# Fitting a minibinder to a flavodoxin-like domain

A phenylalanine flanked by glycines sits in a loop of this target, a flavodoxin-like domain-containing protein from an unclassified Lachnoclostridium. Nearby helices bring methionines, tyrosines and several arginines to the site.

Target sequence: MRICVIYESVTGNTRMLAEVIQKKYADMLTENPQEADVIFLGSWTDKGSFSEKMREQAEKIRGKKVFIFGTCGFGGSREYYERLFERAAALLDGSNEIIGHYYCQGKMPLSVKERYVFMLQEHPEDKRMQASLENFEEALTHPDQKDLDRLSELLDELKLA

Starting minibinder, 63 residues: QSKSPKELLRSDPEAARFVRKALKLLNDDKSGEGFVFIDDDGKKWVVLEDENGEPIADILSPQ

Folding the sequences together gives this model.
Amino acid sequence: MRICVIYESVTGNTRMLAEVIQKKYADMLTENPQEADVIFLGSWTDKGSFSEKMREQAEKIRGKKVFIFGTCGFGGSREYYERLFERAAALLDGSNEIIGHYYCQGKMPLSVKERYVFMLQEHPEDKRMQASLENFEEALTHPDQKDLDRLSELLDELKLA
Amino acid sequence: QSKSPKELLRSDPEAARFVRKALKLLNDDKSGEGFVFIDDDGKKWVVLEDENGEPIADILSPQ
């Protein structure tokens, strides 16, 4: 069995997930997607979906078992992660078999916090926008070891190794 | 059970004002980032612009 990991990471969040996958399957890796039986396909979240580059990669995959993974700045919601998965899964041709998925929170750029603070200058006690700052602070430590351990456990359940 | 972006913008003028300002700032940076918004029922949402420039809202359940 051969495994290929295809992903894009801008700030390192998605790379942390990819490295868990690569370490687990180190003896089975190939850099050639055409040689792979299973493709792990991963992206940071861009406008509620895969990045542009990863949308293009997803559209090229035919007749493979695919595991979808990613990171996003907003955490703690199984429903949100399912929405992200649904959008990513919709990119894949019907010849592929989706064998699983995993999403977790990842740290957000400081510029995003600066925008939230700017918006709050007129309404410093606005609970509706304060939630954005709270999420930003929560995200700073993610992906954390619990996120990585959950991924590792999910990979064990696939029985690929 | 969930509010759509259209419901959020139509039924709450103050929310619509925040949404427009926040999305404009995020789009100026081309960051693709959104923000968390709490509705009148206390539910959390991720509000962002999709690749077509349309506001969308995804529910964040309480965890």

The binder lays its second helix along the target's Arg115 and Met119, while its strands cross the target's Phe74 and Tyr80. All structures and outcomes here come from a prediction model, so real binding may differ. Each step swaps residues in the best design so far and is compared with it.

## Step 1: V46M

With V46M, the binder is predicted to bind much less strongly. Val46, on its second strand, rests against the target's Phe74 and Tyr80, and methionine touches the same rings. The contacts don't explain the drop, though a short, branched side chain may fit here better than a long, flexible one.

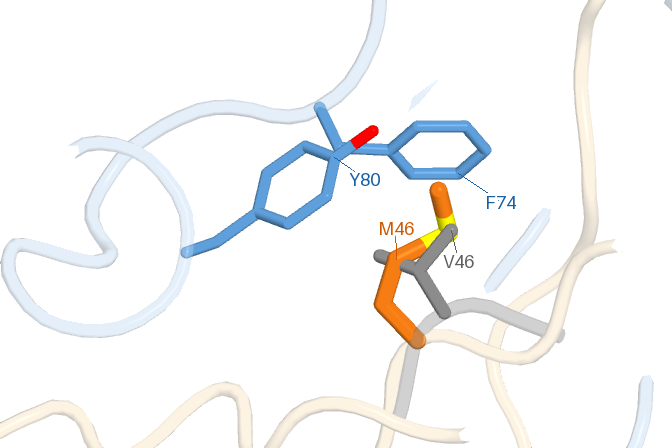
V46M beside the target's Phe74 and Tyr80, with the old side chain gray, the new one orange and target residues blue. Each close-up shows one of several predicted models, with close polar atoms joined by dashes; the discussion ignores those that don't recur across predictions.

## Step 2: V36W + E49K

The V36W + E49K change seems to hurt predicted binding badly. On the first strand, tryptophan keeps valine's contacts with the target's Phe74, Ala131, Ser132 and Asn135. Binder residue 49 only grazes the target's Lys47 with either charge. Ring bulk or charge repulsion could be responsible, but the two swaps can't be separated.

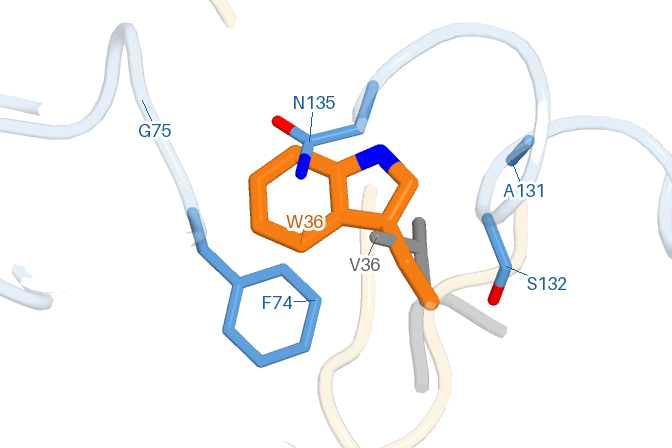
V36W among the target's Phe74, Gly75, Ala131, Ser132 and Asn135.

## Step 3: A22M

A first look at A22M says it helps predicted binding. Ala22, on the binder's second helix, hardly reaches the target's Met119 and Met129. Methionine packs against both and against the target's Tyr116, probably filling a hydrophobic space that alanine leaves empty. This swap is carried forward.

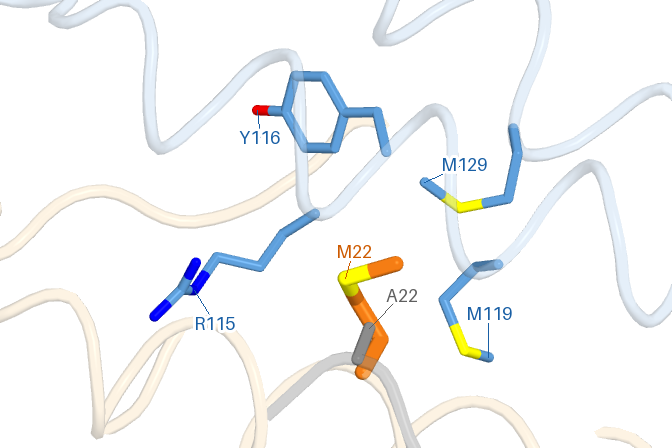
A22M with the target's Arg115, Tyr116, Met119 and Met129.

## Step 4: S31N + F35Y + D58I

With S31N + F35Y + D58I in place, the binder is predicted to fall far below the best design so far. On the first strand, Phe35 contacts the target's Tyr116 and Met129, while tyrosine trades Tyr116 for Met119. The binder's Ile58 cannot keep aspartate's salt bridge to the target's Arg87, and its loop residue Asn31 settles against the target's Pro109. The added hydroxyl may suit the hydrophobic patch poorly, but no swap is isolated.

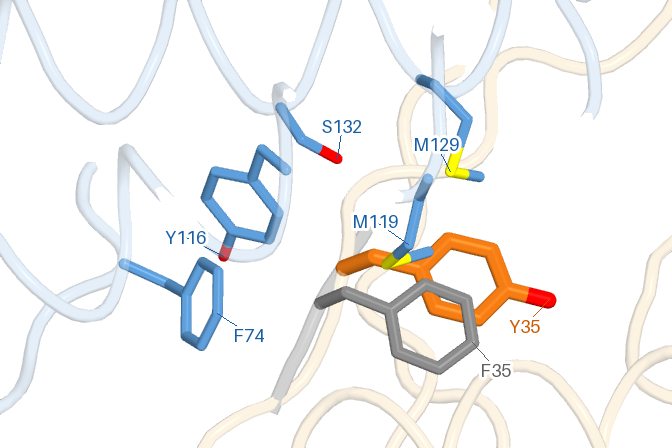
F35Y near the target's Phe74, Tyr116, Met119, Met129 and Ser132.

## Step 5: D12E + F35Q

For D12E + F35Q, predicted affinity is sharply diminished. The model cannot place this variant reliably, so its contacts are unknown. The binder's Asp12 has no stable partner beforehand, which makes Phe35 the likelier suspect: glutamine replaces a nonpolar ring that lay against the target's Tyr116 and Met129.

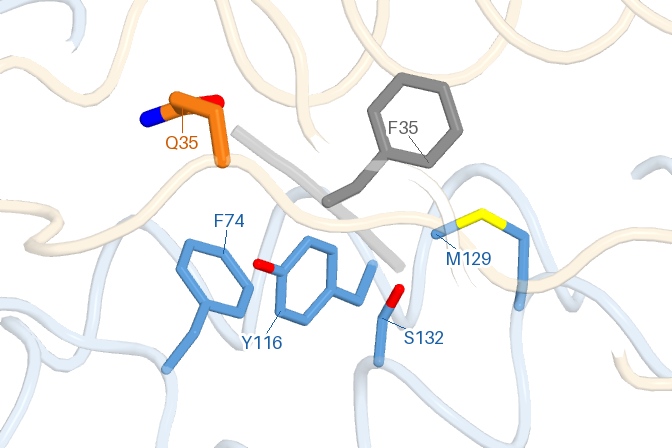
F35Q, laid onto the earlier design's pose, near the target's Phe74, Tyr116, Met129 and Ser132.

## Step 6: G32A + D58N

On this prediction, G32A + D58N would make binding weaker. The binder's loop residue Gly32 makes a backbone hydrogen bond with the target's Lys47, which alanine loses, perhaps because the loop needs glycine's flexibility. On the third strand, neutral Asn58 stays against the target's Tyr80 but gives up Arg83 and the Arg87 salt bridge. Either loss could matter.

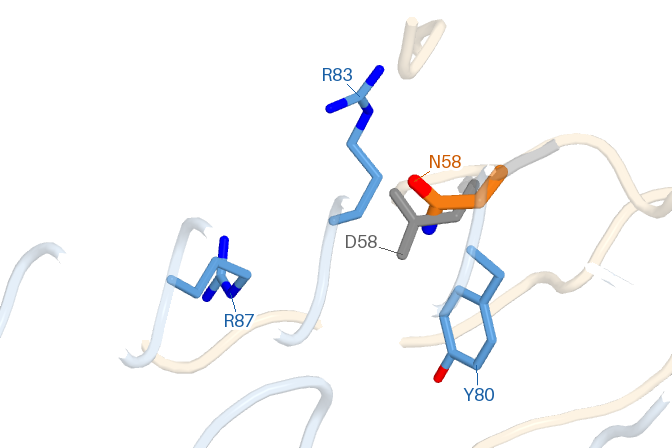
D58N beside the target's Tyr80, Arg83 and Arg87.

## Step 7: K21L + M22A + I56Y

If the binder takes K21L + M22A + I56Y, it is expected to bind far less strongly. Its Leu21 loses lysine's contact with the target's Met119 and salt bridge to Glu122, and its Ala22 again barely reaches that patch. On the third strand, Tyr56 gains a hydrogen bond to the target's Lys47 backbone. Undoing step 3 probably explains part of the drop.

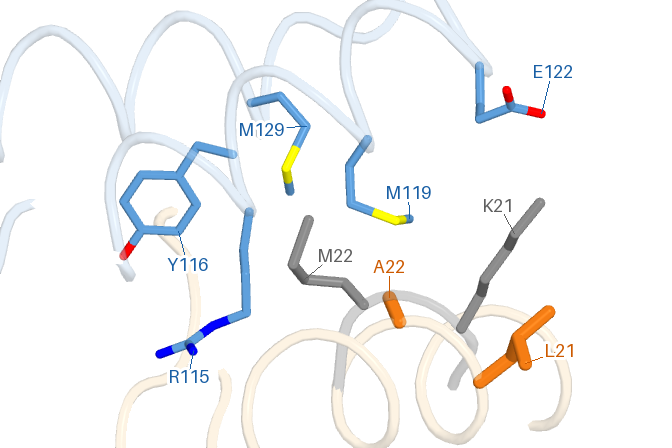
M22A and K21L with the target's Arg115, Tyr116, Met119, Glu122 and Met129.

## Step 8: K21R

The K21R change seems to do little to predicted binding. Arginine keeps this helix position's contact with the target's Met119 and salt bridge to Glu122, and adds a hydrogen bond to His123. Either long, positive side chain appears adequate, and lysine stays.

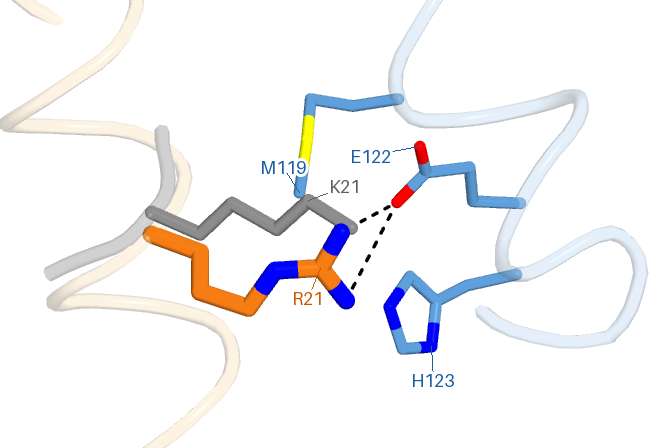
K21R beside the target's Met119, Glu122 and His123.

## Step 9: V36L

At a glance, V36L looks neutral for predicted binding. Like valine, leucine touches the target's Phe74, Ala131 and Ser132 and keeps a backbone hydrogen bond to Ser132. This strand position seems to have room for a little more aliphatic bulk, without rewarding it. Valine stays.

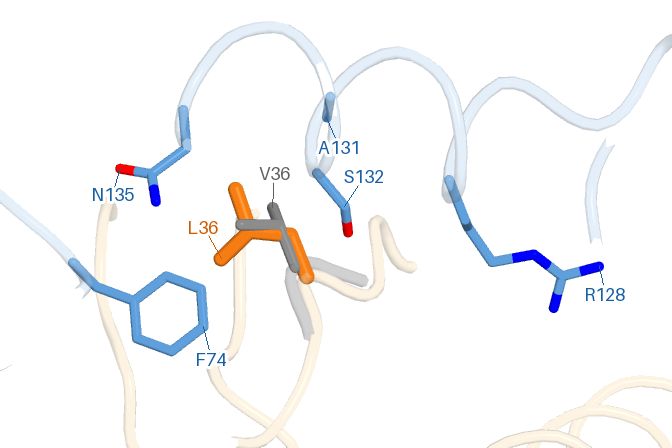
V36L among the target's Phe74, Arg128, Ala131, Ser132 and Asn135.

## Step 10: D29V + L48Y

With D29V + L48Y in place, the binder outperforms the best design so far in the prediction. On the helix, Val29 replaces aspartate's hydrogen bond to the target's Ser111 with packing and stays against Arg115. On the second strand, Tyr48 keeps leucine's contacts with the target's Lys47 and Gly48, and its hydroxyl can reach Arg87 for a hydrogen bond. Either could supply the gain, and both are carried forward.

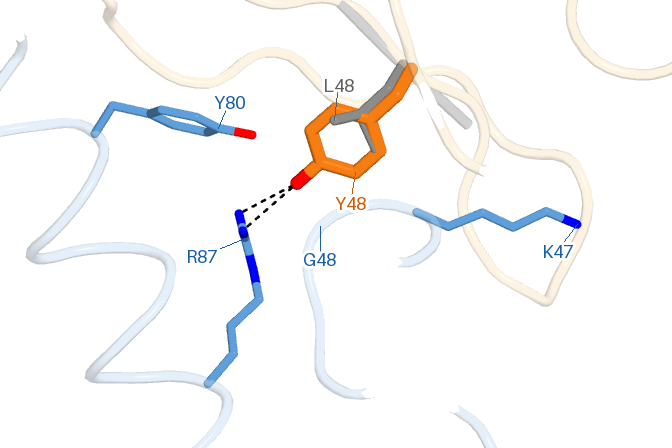
L48Y with the target's Lys47, Gly48, Tyr80 and Arg87.

## Step 11: E51T + L60Y + S61K

For E51T + L60Y + S61K, predicted affinity is improved. Near the binder's C-terminus, Tyr60 keeps leucine's contact with the target's Phe74, leaves Ser77 and Tyr80, and hydrogen-bonds to Asn135. Where serine only brushed the target's Glu79, the binder's Lys61 lies along Gly75 and Gly76, bonds to Ser77 through its backbone and forms a salt bridge with Glu138.

The binder's loop residue Thr51 loses glutamate's salt bridge to the target's Arg55. The tail's new contacts plausibly outweigh that, and all three swaps are kept.

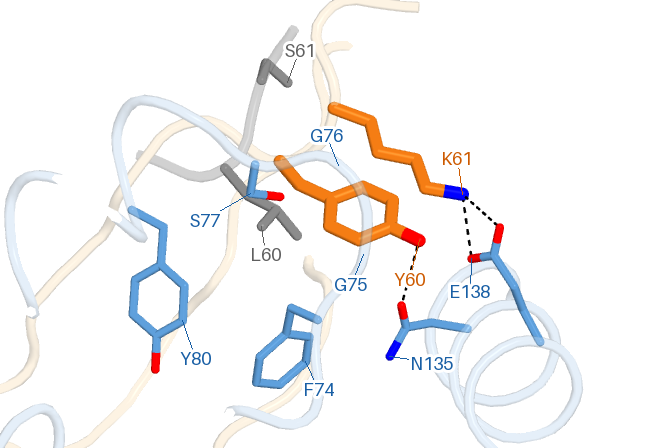
L60Y and S61K near the target's Phe74, Gly75, Gly76, Ser77, Asn135 and Glu138.

## Step 12: K6E + K21R + G53D

On this prediction, K6E + K21R + G53D would leave binding about the same. Binder residue 6 makes no lasting contact either way. The binder's Arg21 and Asp53 gain salt bridges to the target's Glu122 and Lys47 respectively, while its Lys61 loses the one to Glu138. These may cancel, and the swaps are not kept.

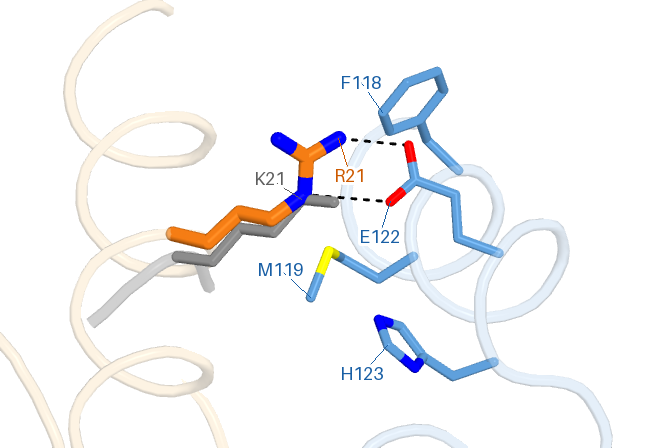
K21R near the target's Phe118, Met119, Glu122 and His123.

## Step 13: E33V + Y48F + E49Q

Given E33V + Y48F + E49Q, the binder is expected to bind about as strongly. Its loop residue Val33 loses glutamate's hydrogen bond to the target's Gly73 backbone but adds Phe74 to contacts with Met108 and Val112. The binder's Phe48 still lies against the target's Arg87 without a hydrogen bond, and its Gln49 drops a salt bridge to the target's Lys47. None of these polar links looks essential, though new contacts may compensate. Nothing is carried forward.

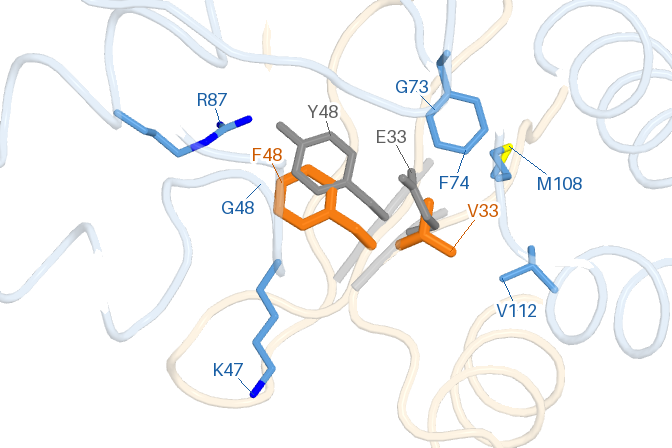
Y48F and E33V with the target's Lys47, Gly48, Gly73, Phe74, Arg87, Met108 and Val112.

## Step 14: K44M

The K44M change seems to make no real difference to predicted binding. Lys44, on the binder's second strand, rests on the target's Ala131, which methionine only skims. That contact is probably peripheral, and lysine stays.

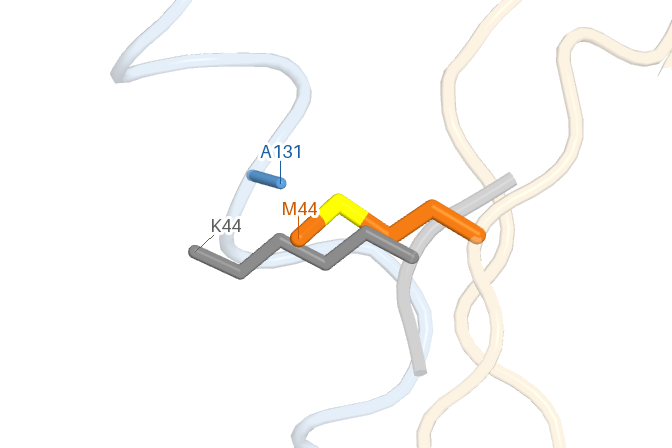
K44M beside the target's Ala131.

## Step 15: D41S

A quick check of D41S shows predicted binding essentially unchanged. Neither residue in this binder loop makes steady contact with the target, so the lost charge likely has little to act on. Aspartate stays.

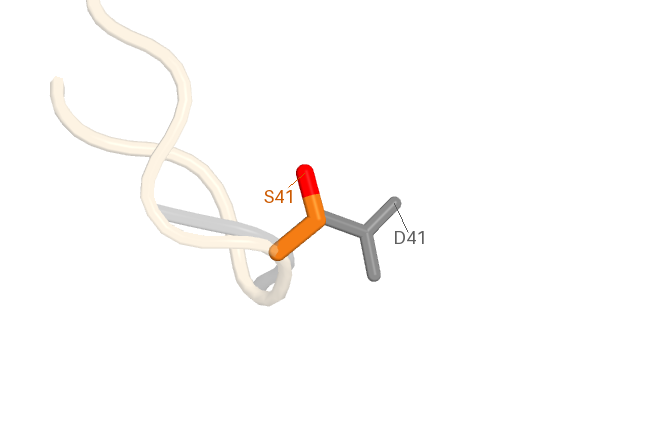
D41S, with no target residue close enough to be drawn.

## Step 16: E33Y

With E33Y in place, the binder is predicted to underperform the best design so far. Tyrosine keeps the contacts with the target's Met108 and Val112 and adds Pro109, but loses the hydrogen bond to Gly73. Valine also lacks that bond in step 13 without a net cost, so the ring's bulk may be the problem, although other swaps cloud that comparison.

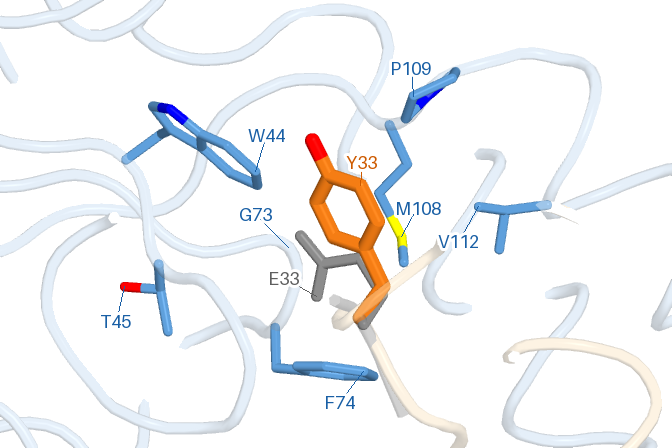
E33Y among the target's Trp44, Thr45, Gly73, Phe74, Met108, Pro109 and Val112.

## Step 17: K61P

For K61P, predicted affinity is diminished. Proline touches the target's Ser77 but has neither a charge for Glu138 nor a backbone NH to donate, and it leaves Gly75 and Gly76. Step 12 tolerates losing the salt bridge and glycine contacts, so the missing backbone bond to Ser77 or proline's rigidity may matter more.

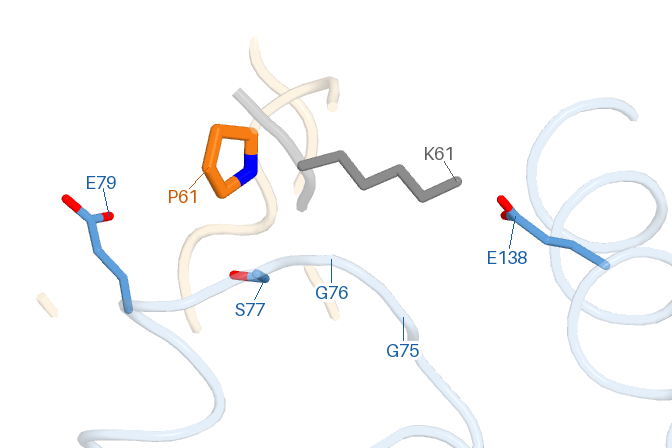
K61P near the target's Gly75, Gly76, Ser77, Glu79 and Glu138.

## The final design

The best design overall comes from step 11 and carries A22M + D29V + L48Y + E51T + L60Y + S61K. It is predicted to bind far better than the start, with a confidently modelled interface.

Final sequence: QSKSPKELLRSDPEAARFVRKMLKLLNDVKSGEGFVFIDDDGKKWVVYEDTNGEPIADIYKPQ

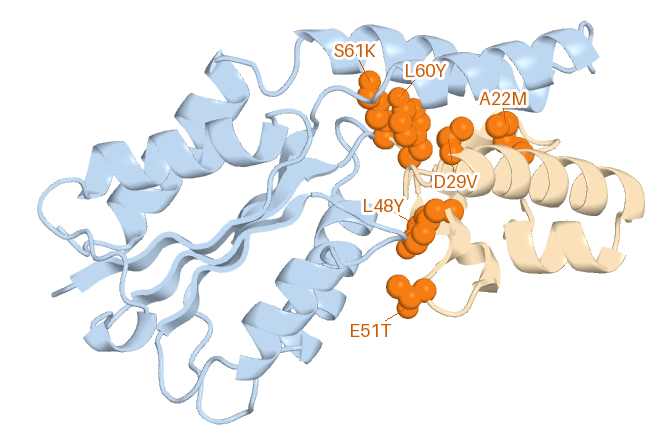
The final complex, with the target pale blue, the binder pale orange and side chains that differ from the start as orange spheres.

## What this target wants

The predictions favor hydrophobic packing on the target's Tyr116, Met119 and Met129, supplied by the binder's Met22 and Phe35, with Phe18 and Leu25 alongside. Against the target's Phe74, they favor compact aliphatic residues: valine at binder position 46, and valine or leucine at 36.

Around that core, they favor an aromatic ring at binder position 48 and lysine or arginine at 21. Val29 and the Tyr60 and Lys61 tail belong to favored combinations. The binder's Gly32, bonded to the target's Lys47, and its Asp58, facing the target's Arg83 and Arg87, look worth keeping, although neither is tested alone. Extra salt bridges do not reliably improve predicted binding.

The clearest things to avoid in the binder, on these predictions, are alanine at 22, methionine at 46, tyrosine at 33 and proline at 61. Tryptophan at 36 and more polar replacements for Phe35 are also suspect, though they appear only alongside other swaps.